# Reshaping a minibinder for an HsdR N-terminal domain protein

The target is a type I restriction enzyme HsdR N-terminal domain-containing protein from a Flavobacteriia bacterium.

Target sequence: MFHKLSFPATELKLQKKEAKIQVFCLIRKKWLNLTPEEWVRQHVIAYLIRSQQIPASRIAVEKSFHYHDRKKRWDIVSYDGHGQPEILVECKAPEVPVTEETLHQISAYQHVVKARKLILTNGIDCLSFDGIRWHRGIESI

The site lies near its N-terminus, where loops and strands meet part of a helix. Our binder has 78 residues and begins without a reliable placement on the target.

Starting sequence: NENLSEEQKKLMEDAKELVLFAKEQNVNQFYLESLGVTFYLKPDGSVEVEYEDEEGISEEDKKLIEAMKELFEKERNQ

A model of the two together, with the target as the first chain:
């Protein structure tokens, strides 16, 4: 069962294939079987494009960065007009709690990537960090 | 409706599932790739249809799309 997310009415391309509902990812240019986490990811992508007016060409999915000897994968990364990472997003399934502890753990990566904003969301709750303070709510994206 | 091909019957069944899913999930539009059509679910309960290439759609498929639109409007106004 898929939870109703906290996003505004969202434009998503859906189809049914082989008894499964699929969602079209504008970034990967392909149909994906719908899972709870993918549902959240696609809502965030749609919100970034429509509400934040970020062109799809400046959005990447499942992007990894290296931090010394470690590697961190982000679900969604947006880039500014100069090709630098601007927004980093970690998505969780709706049933997974979003906590300040988790957000604190991922904030350690911000100084290395120098992104303007970090976002942790399960599609119901959202925590974001702008480099100075933490914000709550989907609208903080 | 009376002489729908097996393919058209499958598309109608898929559309029924999609509109119910969209209603439940607060999605205001969805796309049927095989027909090249997007349905917009308006707040007043009406459904609008947008074709990618209307001239490339057969009259039989246009009738199917209109039947889908009417079905979706019924499902939304229950």
């Amino acid at each position: 069962m898929f939870h109703k997310l906290s996003f505004p009415a969202t434009e998503l391309k859906l189809q049914k294939k082989e008894a499964k509902i699929q969602v079209f990812c504008l970034i990967r240019k392909k149909w994906l079987n719908l899972t709870p986490e993918e549902w959240v990811r696609q809502h965030v992508i749609a919100y970034l494009i429509r509400s934040q007016q970020i062109p799809a060409s400046r959005i990447a999915v499942e992007k990894s960065f290296h931090y010394h000897d470690r590697k961190k994968r982000w679900d969604i990364v947006s880039y500014d007009g100069h090709g630098q990472p601007e927004i980093l997003v970690e998505c969780k399934a709706p049933e997974v709690p979003v906590t300040e502890e988790t957000l604190h753990q991922i904030s350690a990566y911000q100084h290395v990537v120098k992104a303007r904003k970090l976002i942790l969301t399960n599609g119901i709750d959202c925590l974001s960090f702008d480099g100075i303070r933490w914000h709550r709510g989907i609208e903080s994206i | 409706n009376e002489n729908l091909s097996e393919e058209q019957k499958k598309l109608m069944e898929d559309a029924k599932e999609l509109v119910l899913f969209a209603k439940e999930q607060n999605v205001n539009q969805f796309y049927l790739e095989s027909l090249g059509v997007t349905f917009y679910l308006k707040p007043d309960g009406s459904v609008e249809v947008e074709y990618e290439d209307e001239e490339g759609i057969s009259e039989e498929d246009k009738k199917l799309i209109e039947a889908m639109k009417e079905l979706f409007e019924k499902e939304r106004n229950q």

All structures and binding outcomes here are computed predictions, with no assay behind them. Each variant is built on the best design so far, the baseline, and compared with it. Residues are the binder's unless marked as the target's.

## 1. L32F/I57Y

Does L32F/I57Y, in the first strand and a loop, undermine the unplaced starting design?

Prediction: No, it improves on it and becomes the baseline. Neither new residue steadily touches the target, so direct contacts don't explain the gain.

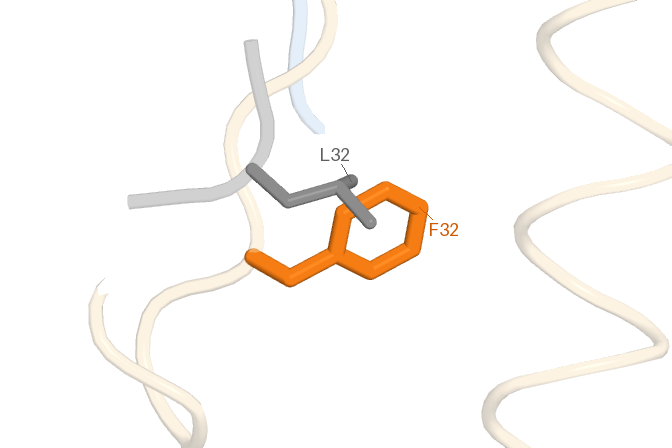
L32F, old side chain gray and new orange; target residues, blue in other close-ups, are too distant to appear. Dashes in these pictures mark polar contacts in a single prediction; the text follows the consensus of the predictions, so the two can differ.

## 2. V27S/L41F/M68L

Loop residue V27 rests against target L12, L14 and W39, while L41 (second strand) and M68 (second helix) make no lasting contact. Is binding worse or better with V27S/L41F/M68L?

Prediction: Much worse, most likely. The binder loses its placement, perhaps because small, polar serine suits that hydrophobic patch poorly.

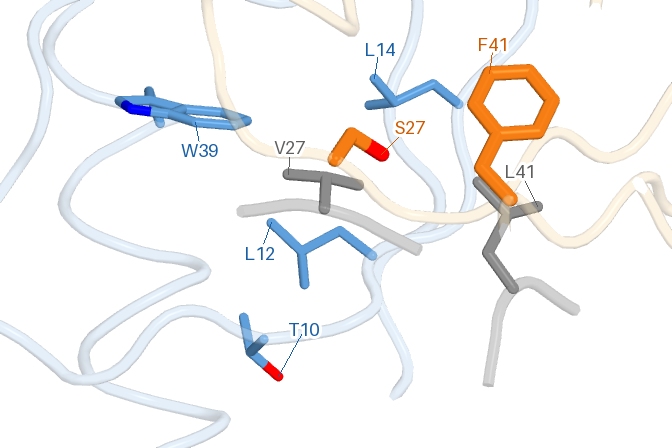
V27S/L41F with target L12, L14 and W39.

## 3. D14E/E17L/N28H

In the first helix, D14 and E17 form salt bridges with target K16; loop residue N28 touches target E11. How does D14E/E17L/N28H affect binding strength?

Prediction: It falls sharply. No dependable pose remains. Leucine cannot form a salt bridge, which may contribute.

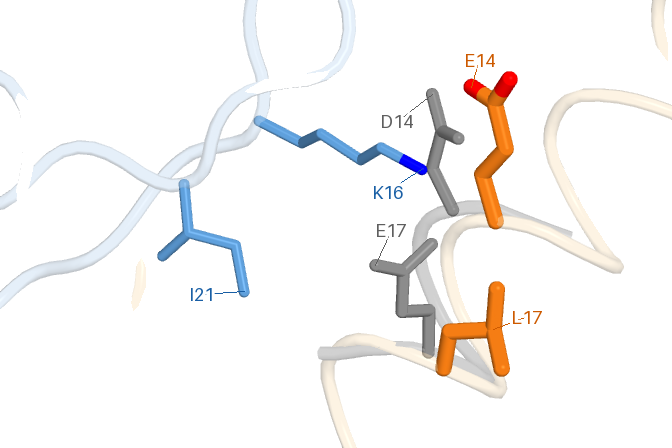
D14E/E17L laid onto the baseline's pose, with target K16 and I21.

## 4. Q29E/F30Y

In the first strand, Q29 makes backbone hydrogen bonds with target L12 and L14 and touches target K13; F30 leans on target L14. Does binding survive Q29E/F30Y intact?

Prediction: No, it weakens greatly. The placement becomes uncertain, possibly because an added charge and hydroxyl are costly to bury.

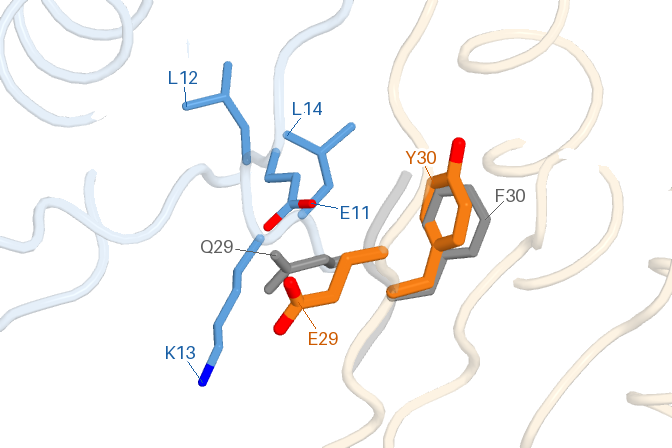
Q29E/F30Y with target E11, K13 and L14.

## 5. D14E/Y31E

D14 pairs with target K16, and strand residue Y31 lies against target K13, Q15 and W31. Does D14E/Y31E bind more tightly than the baseline?

Prediction: No, far less tightly. There is no settled pose, and losing tyrosine's broad ring is one plausible cause.

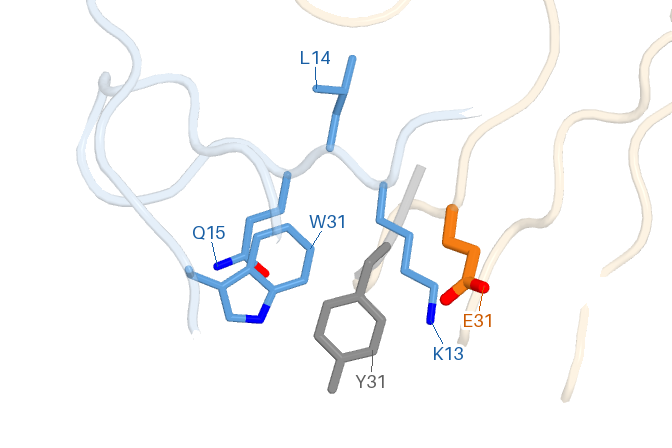
Y31E with target K13, Q15 and W31.

## 6. E24W/N26Y/Y31R

Helix residue E24 grazes target K4, loop residue N26 touches target A9, and Y31 meets target K13, Q15 and W31. Does E24W/N26Y/Y31R undermine what the baseline does well?

Prediction: No, it builds on it substantially, making a new baseline. W24 covers target F2, H3, K4 and W39. Y26 reaches target residues including L5, W39 and H43, and R31 hydrogen-bonds to target Q15. The added aromatic surface probably helps, though no replacement is isolated.

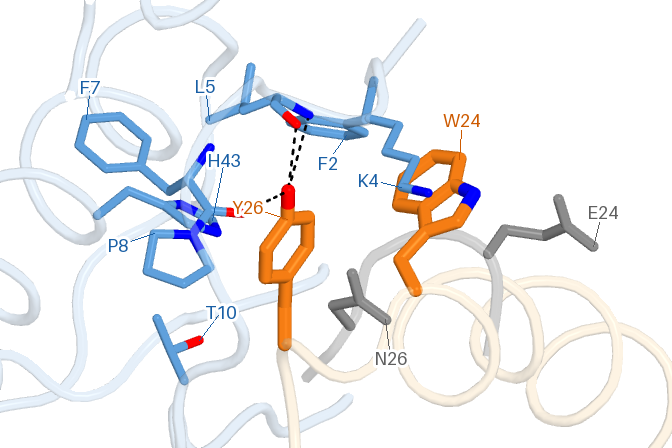
E24W/N26Y with target F2, K4, L5 and H43.

## 7. W24E/Q29A/F30I

W24 covers the target's N-terminal loop, while Q29 and F30 meet target K13 and L14. Does W24E/Q29A/F30I make binding worse or better?

Prediction: Much worse, most likely. A29 still pairs through its backbone, but E24 only brushes target M1, and I30 scarcely reaches target L14. Reduced packing seems responsible.

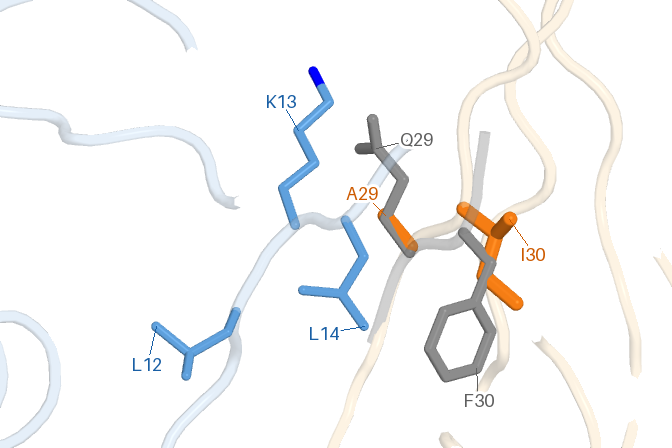
Q29A/F30I with target L12, K13 and L14.

## 8. D14E/W24E/Q29A

D14, W24 and Q29 engage the target's K16, N-terminal loop and strand, respectively. What does D14E/W24E/Q29A do to binding strength?

Prediction: It drops steeply. No reliable pose emerges, perhaps because three parts of the interface are disturbed together.

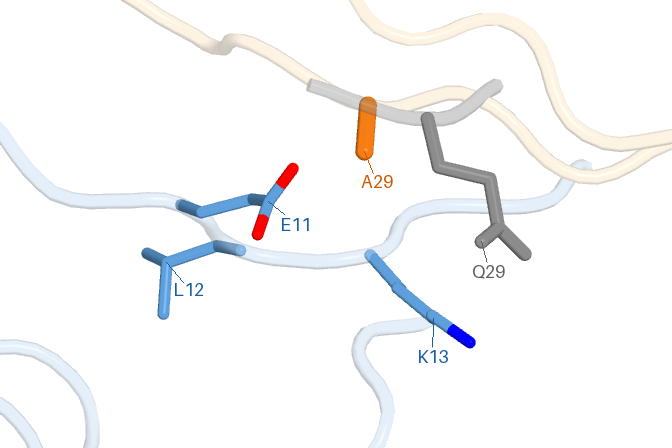
Q29A with target E11, L12 and K13.

## 9. Y26N/F30L/R31Y

Y26 has broad contacts including target L5, W39 and H43; F30 touches target L14, and R31 bonds to target Q15. Does binding survive Y26N/F30L/R31Y?

Prediction: Yes, and it improves, so this becomes the baseline. N26 makes a backbone hydrogen bond with target T10, L30 meets target L14, and Y31 regains target K13 and W31. Evidently Y26's many contacts are dispensable. Leucine may fit the paired strands better, but its effect is entangled with two reversions.

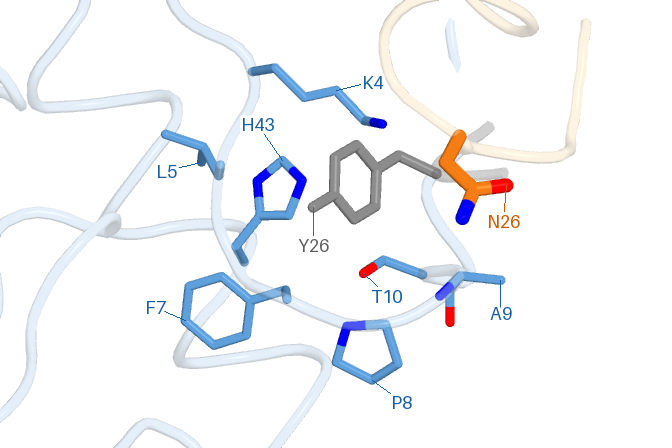
Y26N with target L5, A9, T10 and H43.

## 10. L18F/F21L/N28S

On the first helix, L18 contacts target Q15, K16 and I21, and F21 contacts target L14, I21, L34 and W39. N28 touches target E11. Does L18F/F21L/N28S bind more tightly?

Prediction: No, much less tightly. F18 and S28 add contacts, but L21 misses target I21 and L34, and E17 loses its salt bridge. Those losses may outweigh the additions.

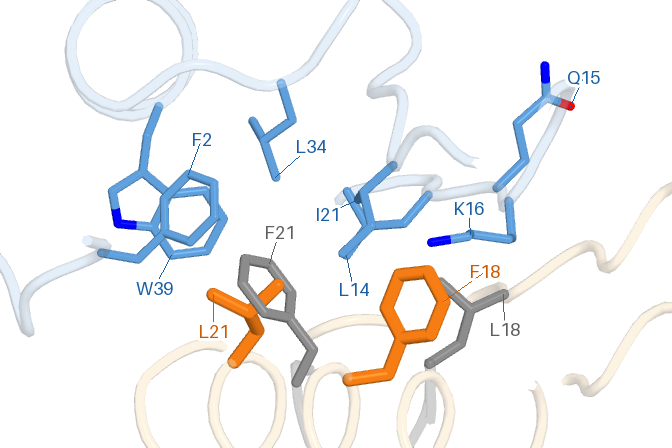
L18F/F21L with target L14, I21, L34 and W39.

## 11. D14E/Q29A/K42Y

D14 pairs with target K16, Q29 follows the target strand, and K42 (second strand) has no stable contact. Does D14E/Q29A/K42Y undermine the baseline?

Prediction: Yes, severely. E14 loses the salt bridge, A29 loses the backbone bond to target L12, and Y42 stays uninvolved. Keeping the charge at 14 may not suffice when the length changes.

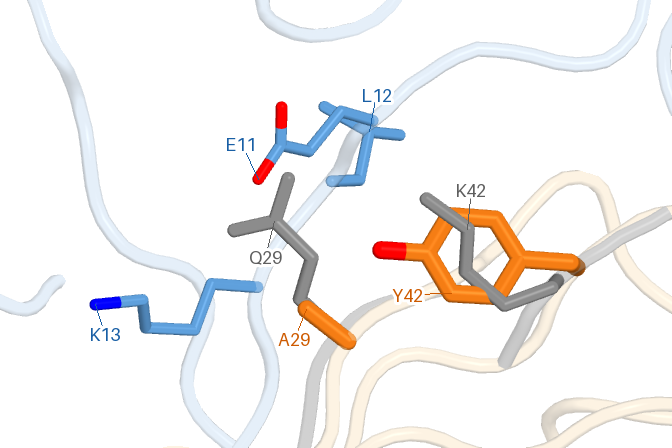
Q29A/K42Y with target E11, L12 and K13.

## 12. L18I/N26S/V27F

L18 touches target Q15, K16 and I21; N26 bonds to target T10; V27 meets target L12, L14 and W39. Is binding worse or better with L18I/N26S/V27F?

Prediction: Far worse, most likely. I18 keeps only target I21, S26 makes glancing contacts, and F27 loses target W39. Phenylalanine may be too bulky for valine's niche.

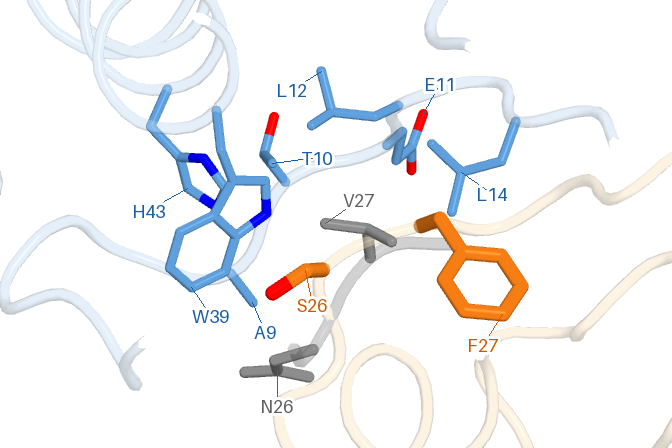
N26S/V27F with target T10, L12, L14 and W39.

## 13. D14E/W24E/V27I

D14 pairs with target K16, W24 now touches target F2, and V27 occupies the hydrophobic patch. What is the impact of D14E/W24E/V27I?

Prediction: Binding strength decreases greatly. I27 keeps valine's partners, but E14 disengages and E24 merely skims target K4, making those two the likelier causes.

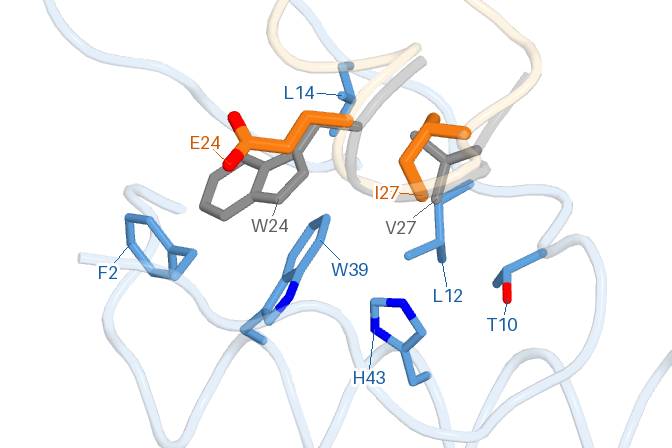
W24E/V27I with target F2, L12, L14 and W39.

## 14. F21Y/Q25M

F21 sits against target L14, I21, L34 and W39. Further along the helix, Q25 hydrogen-bonds to target W39 and the backbone of target H3. Does binding survive F21Y/Q25M intact?

Prediction: No, it weakens sharply. Y21 loses target L34 and W39. M25 spreads over the target's N-terminus without those hydrogen bonds, so extra packing apparently fails to compensate.

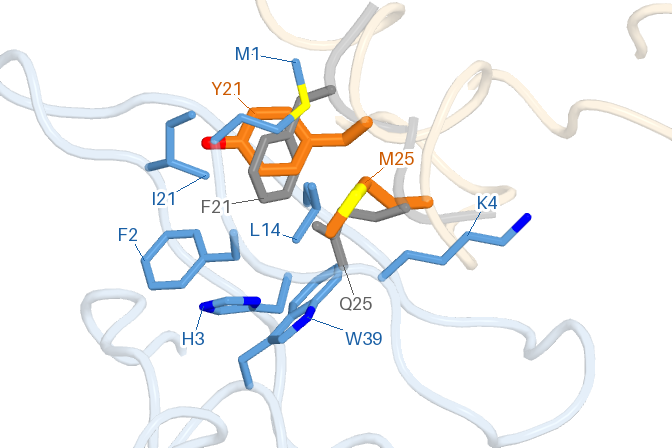
F21Y/Q25M with target H3, L14, I21 and W39.

## 15. N26L/V27I/L30Y

N26 meets target A9 and T10, while V27 and L30 share target L14. Does N26L/V27I/L30Y tighten binding?

Prediction: No, it loosens it greatly. Without a trustworthy pose the cause is unclear, although both variants with Y30 end this way.

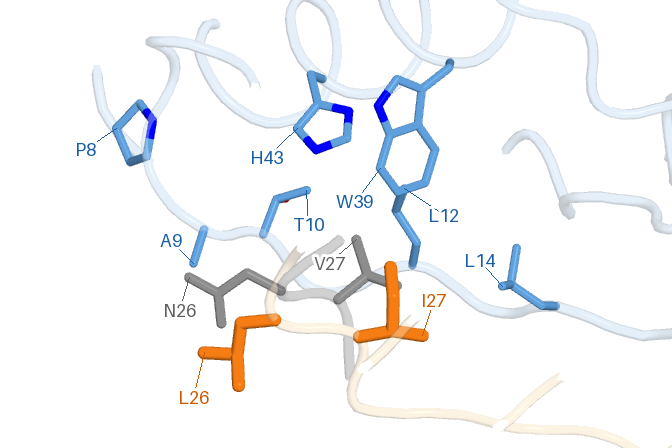
N26L/V27I with target A9, T10, L14 and W39.

## 16. N26G/Q29A/K42S

N26 and Q29 bond to the target's backbone; K42 has no steady partner. Does N26G/Q29A/K42S undermine the baseline?

Prediction: Yes, badly. G26 loses the bond to target T10, A29 loses that to target L12, and S42 remains uninvolved. Glycine's flexibility may loosen the loop.

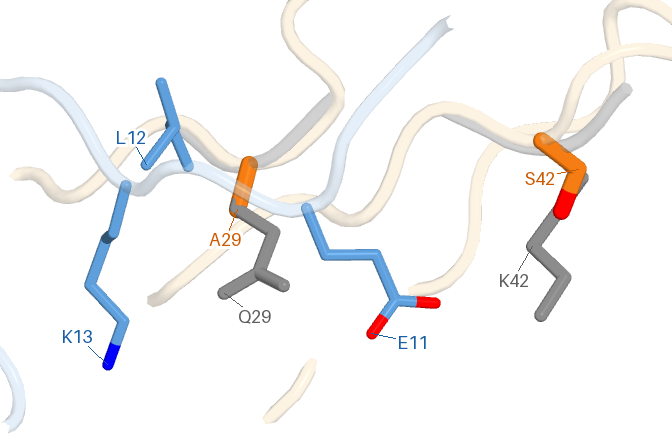
Q29A/K42S with target E11, L12 and K13.

## 17. E17D/N26Y/V27I

E17 pairs with target K16, N26 with target T10, and V27 contacts target L12, L14 and W39. Is E17D/N26Y/V27I worse or better for binding?

Prediction: Much worse, most likely. D17 keeps the salt bridge, but Y26 touches only target A9, and I27 shifts to target A9 and E11. The loop appears to slip off the hydrophobic patch in this combination.

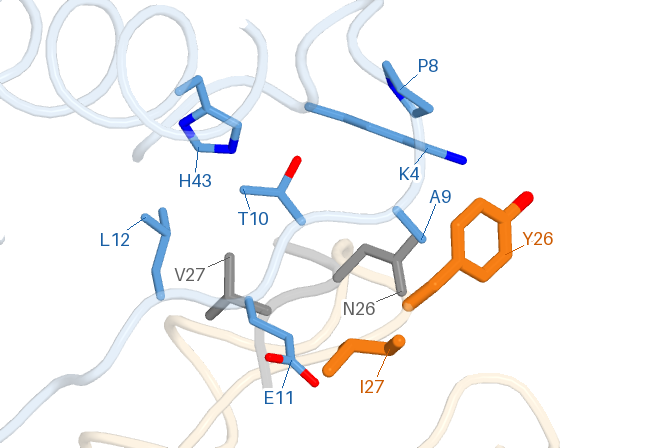
N26Y/V27I with target A9, T10, E11 and L12.

## What this target wants

The best design is variant 9, carrying E24W/F30L/L32F/I57Y relative to the start. Its predicted binding is far better, and its interface is modelled with confidence.

Final sequence: NENLSEEQKKLMEDAKELVLFAKWQNVNQLYFESLGVTFYLKPDGSVEVEYEDEEGYSEEDKKLIEAMKELFEKERNQ

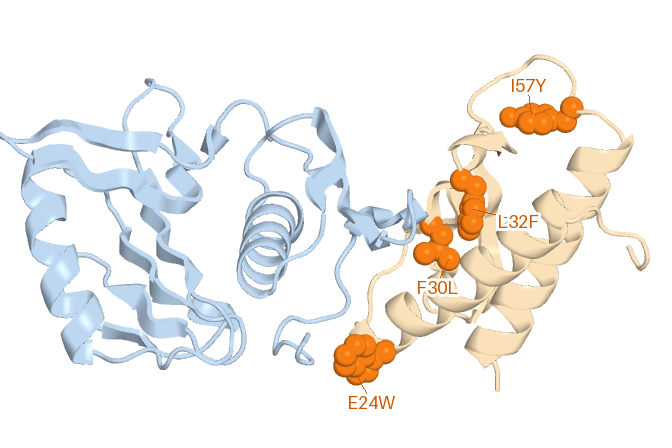
The final complex, target pale blue and binder pale orange, with side chains changed from the start as orange spheres.

The predictions favor a binder that pairs a strand with target L12 and L14 and lays a helix alongside. Q29 and Y31 supply the backbone bonds, with nonpolar L30 between them and Y31's ring against target W31. F21 and compact V27 cover target L14 and W39, L18 meets target I21, and large, aromatic W24 reaches target F2.

Around this core, they favor polar partners: Q25 for target H3 and W39, N26 beside target T10, and acidic D14 and E17 for target K16. E33, never varied, adds a salt bridge to target K17.

They disfavor glutamate at 14 or 24, alanine at 29, tyrosine at 30, and the replacements tried at 21 and 27. Each was tested alongside other changes, so these warnings are inferences. Above all, more contacts at one position do not guarantee better predicted binding.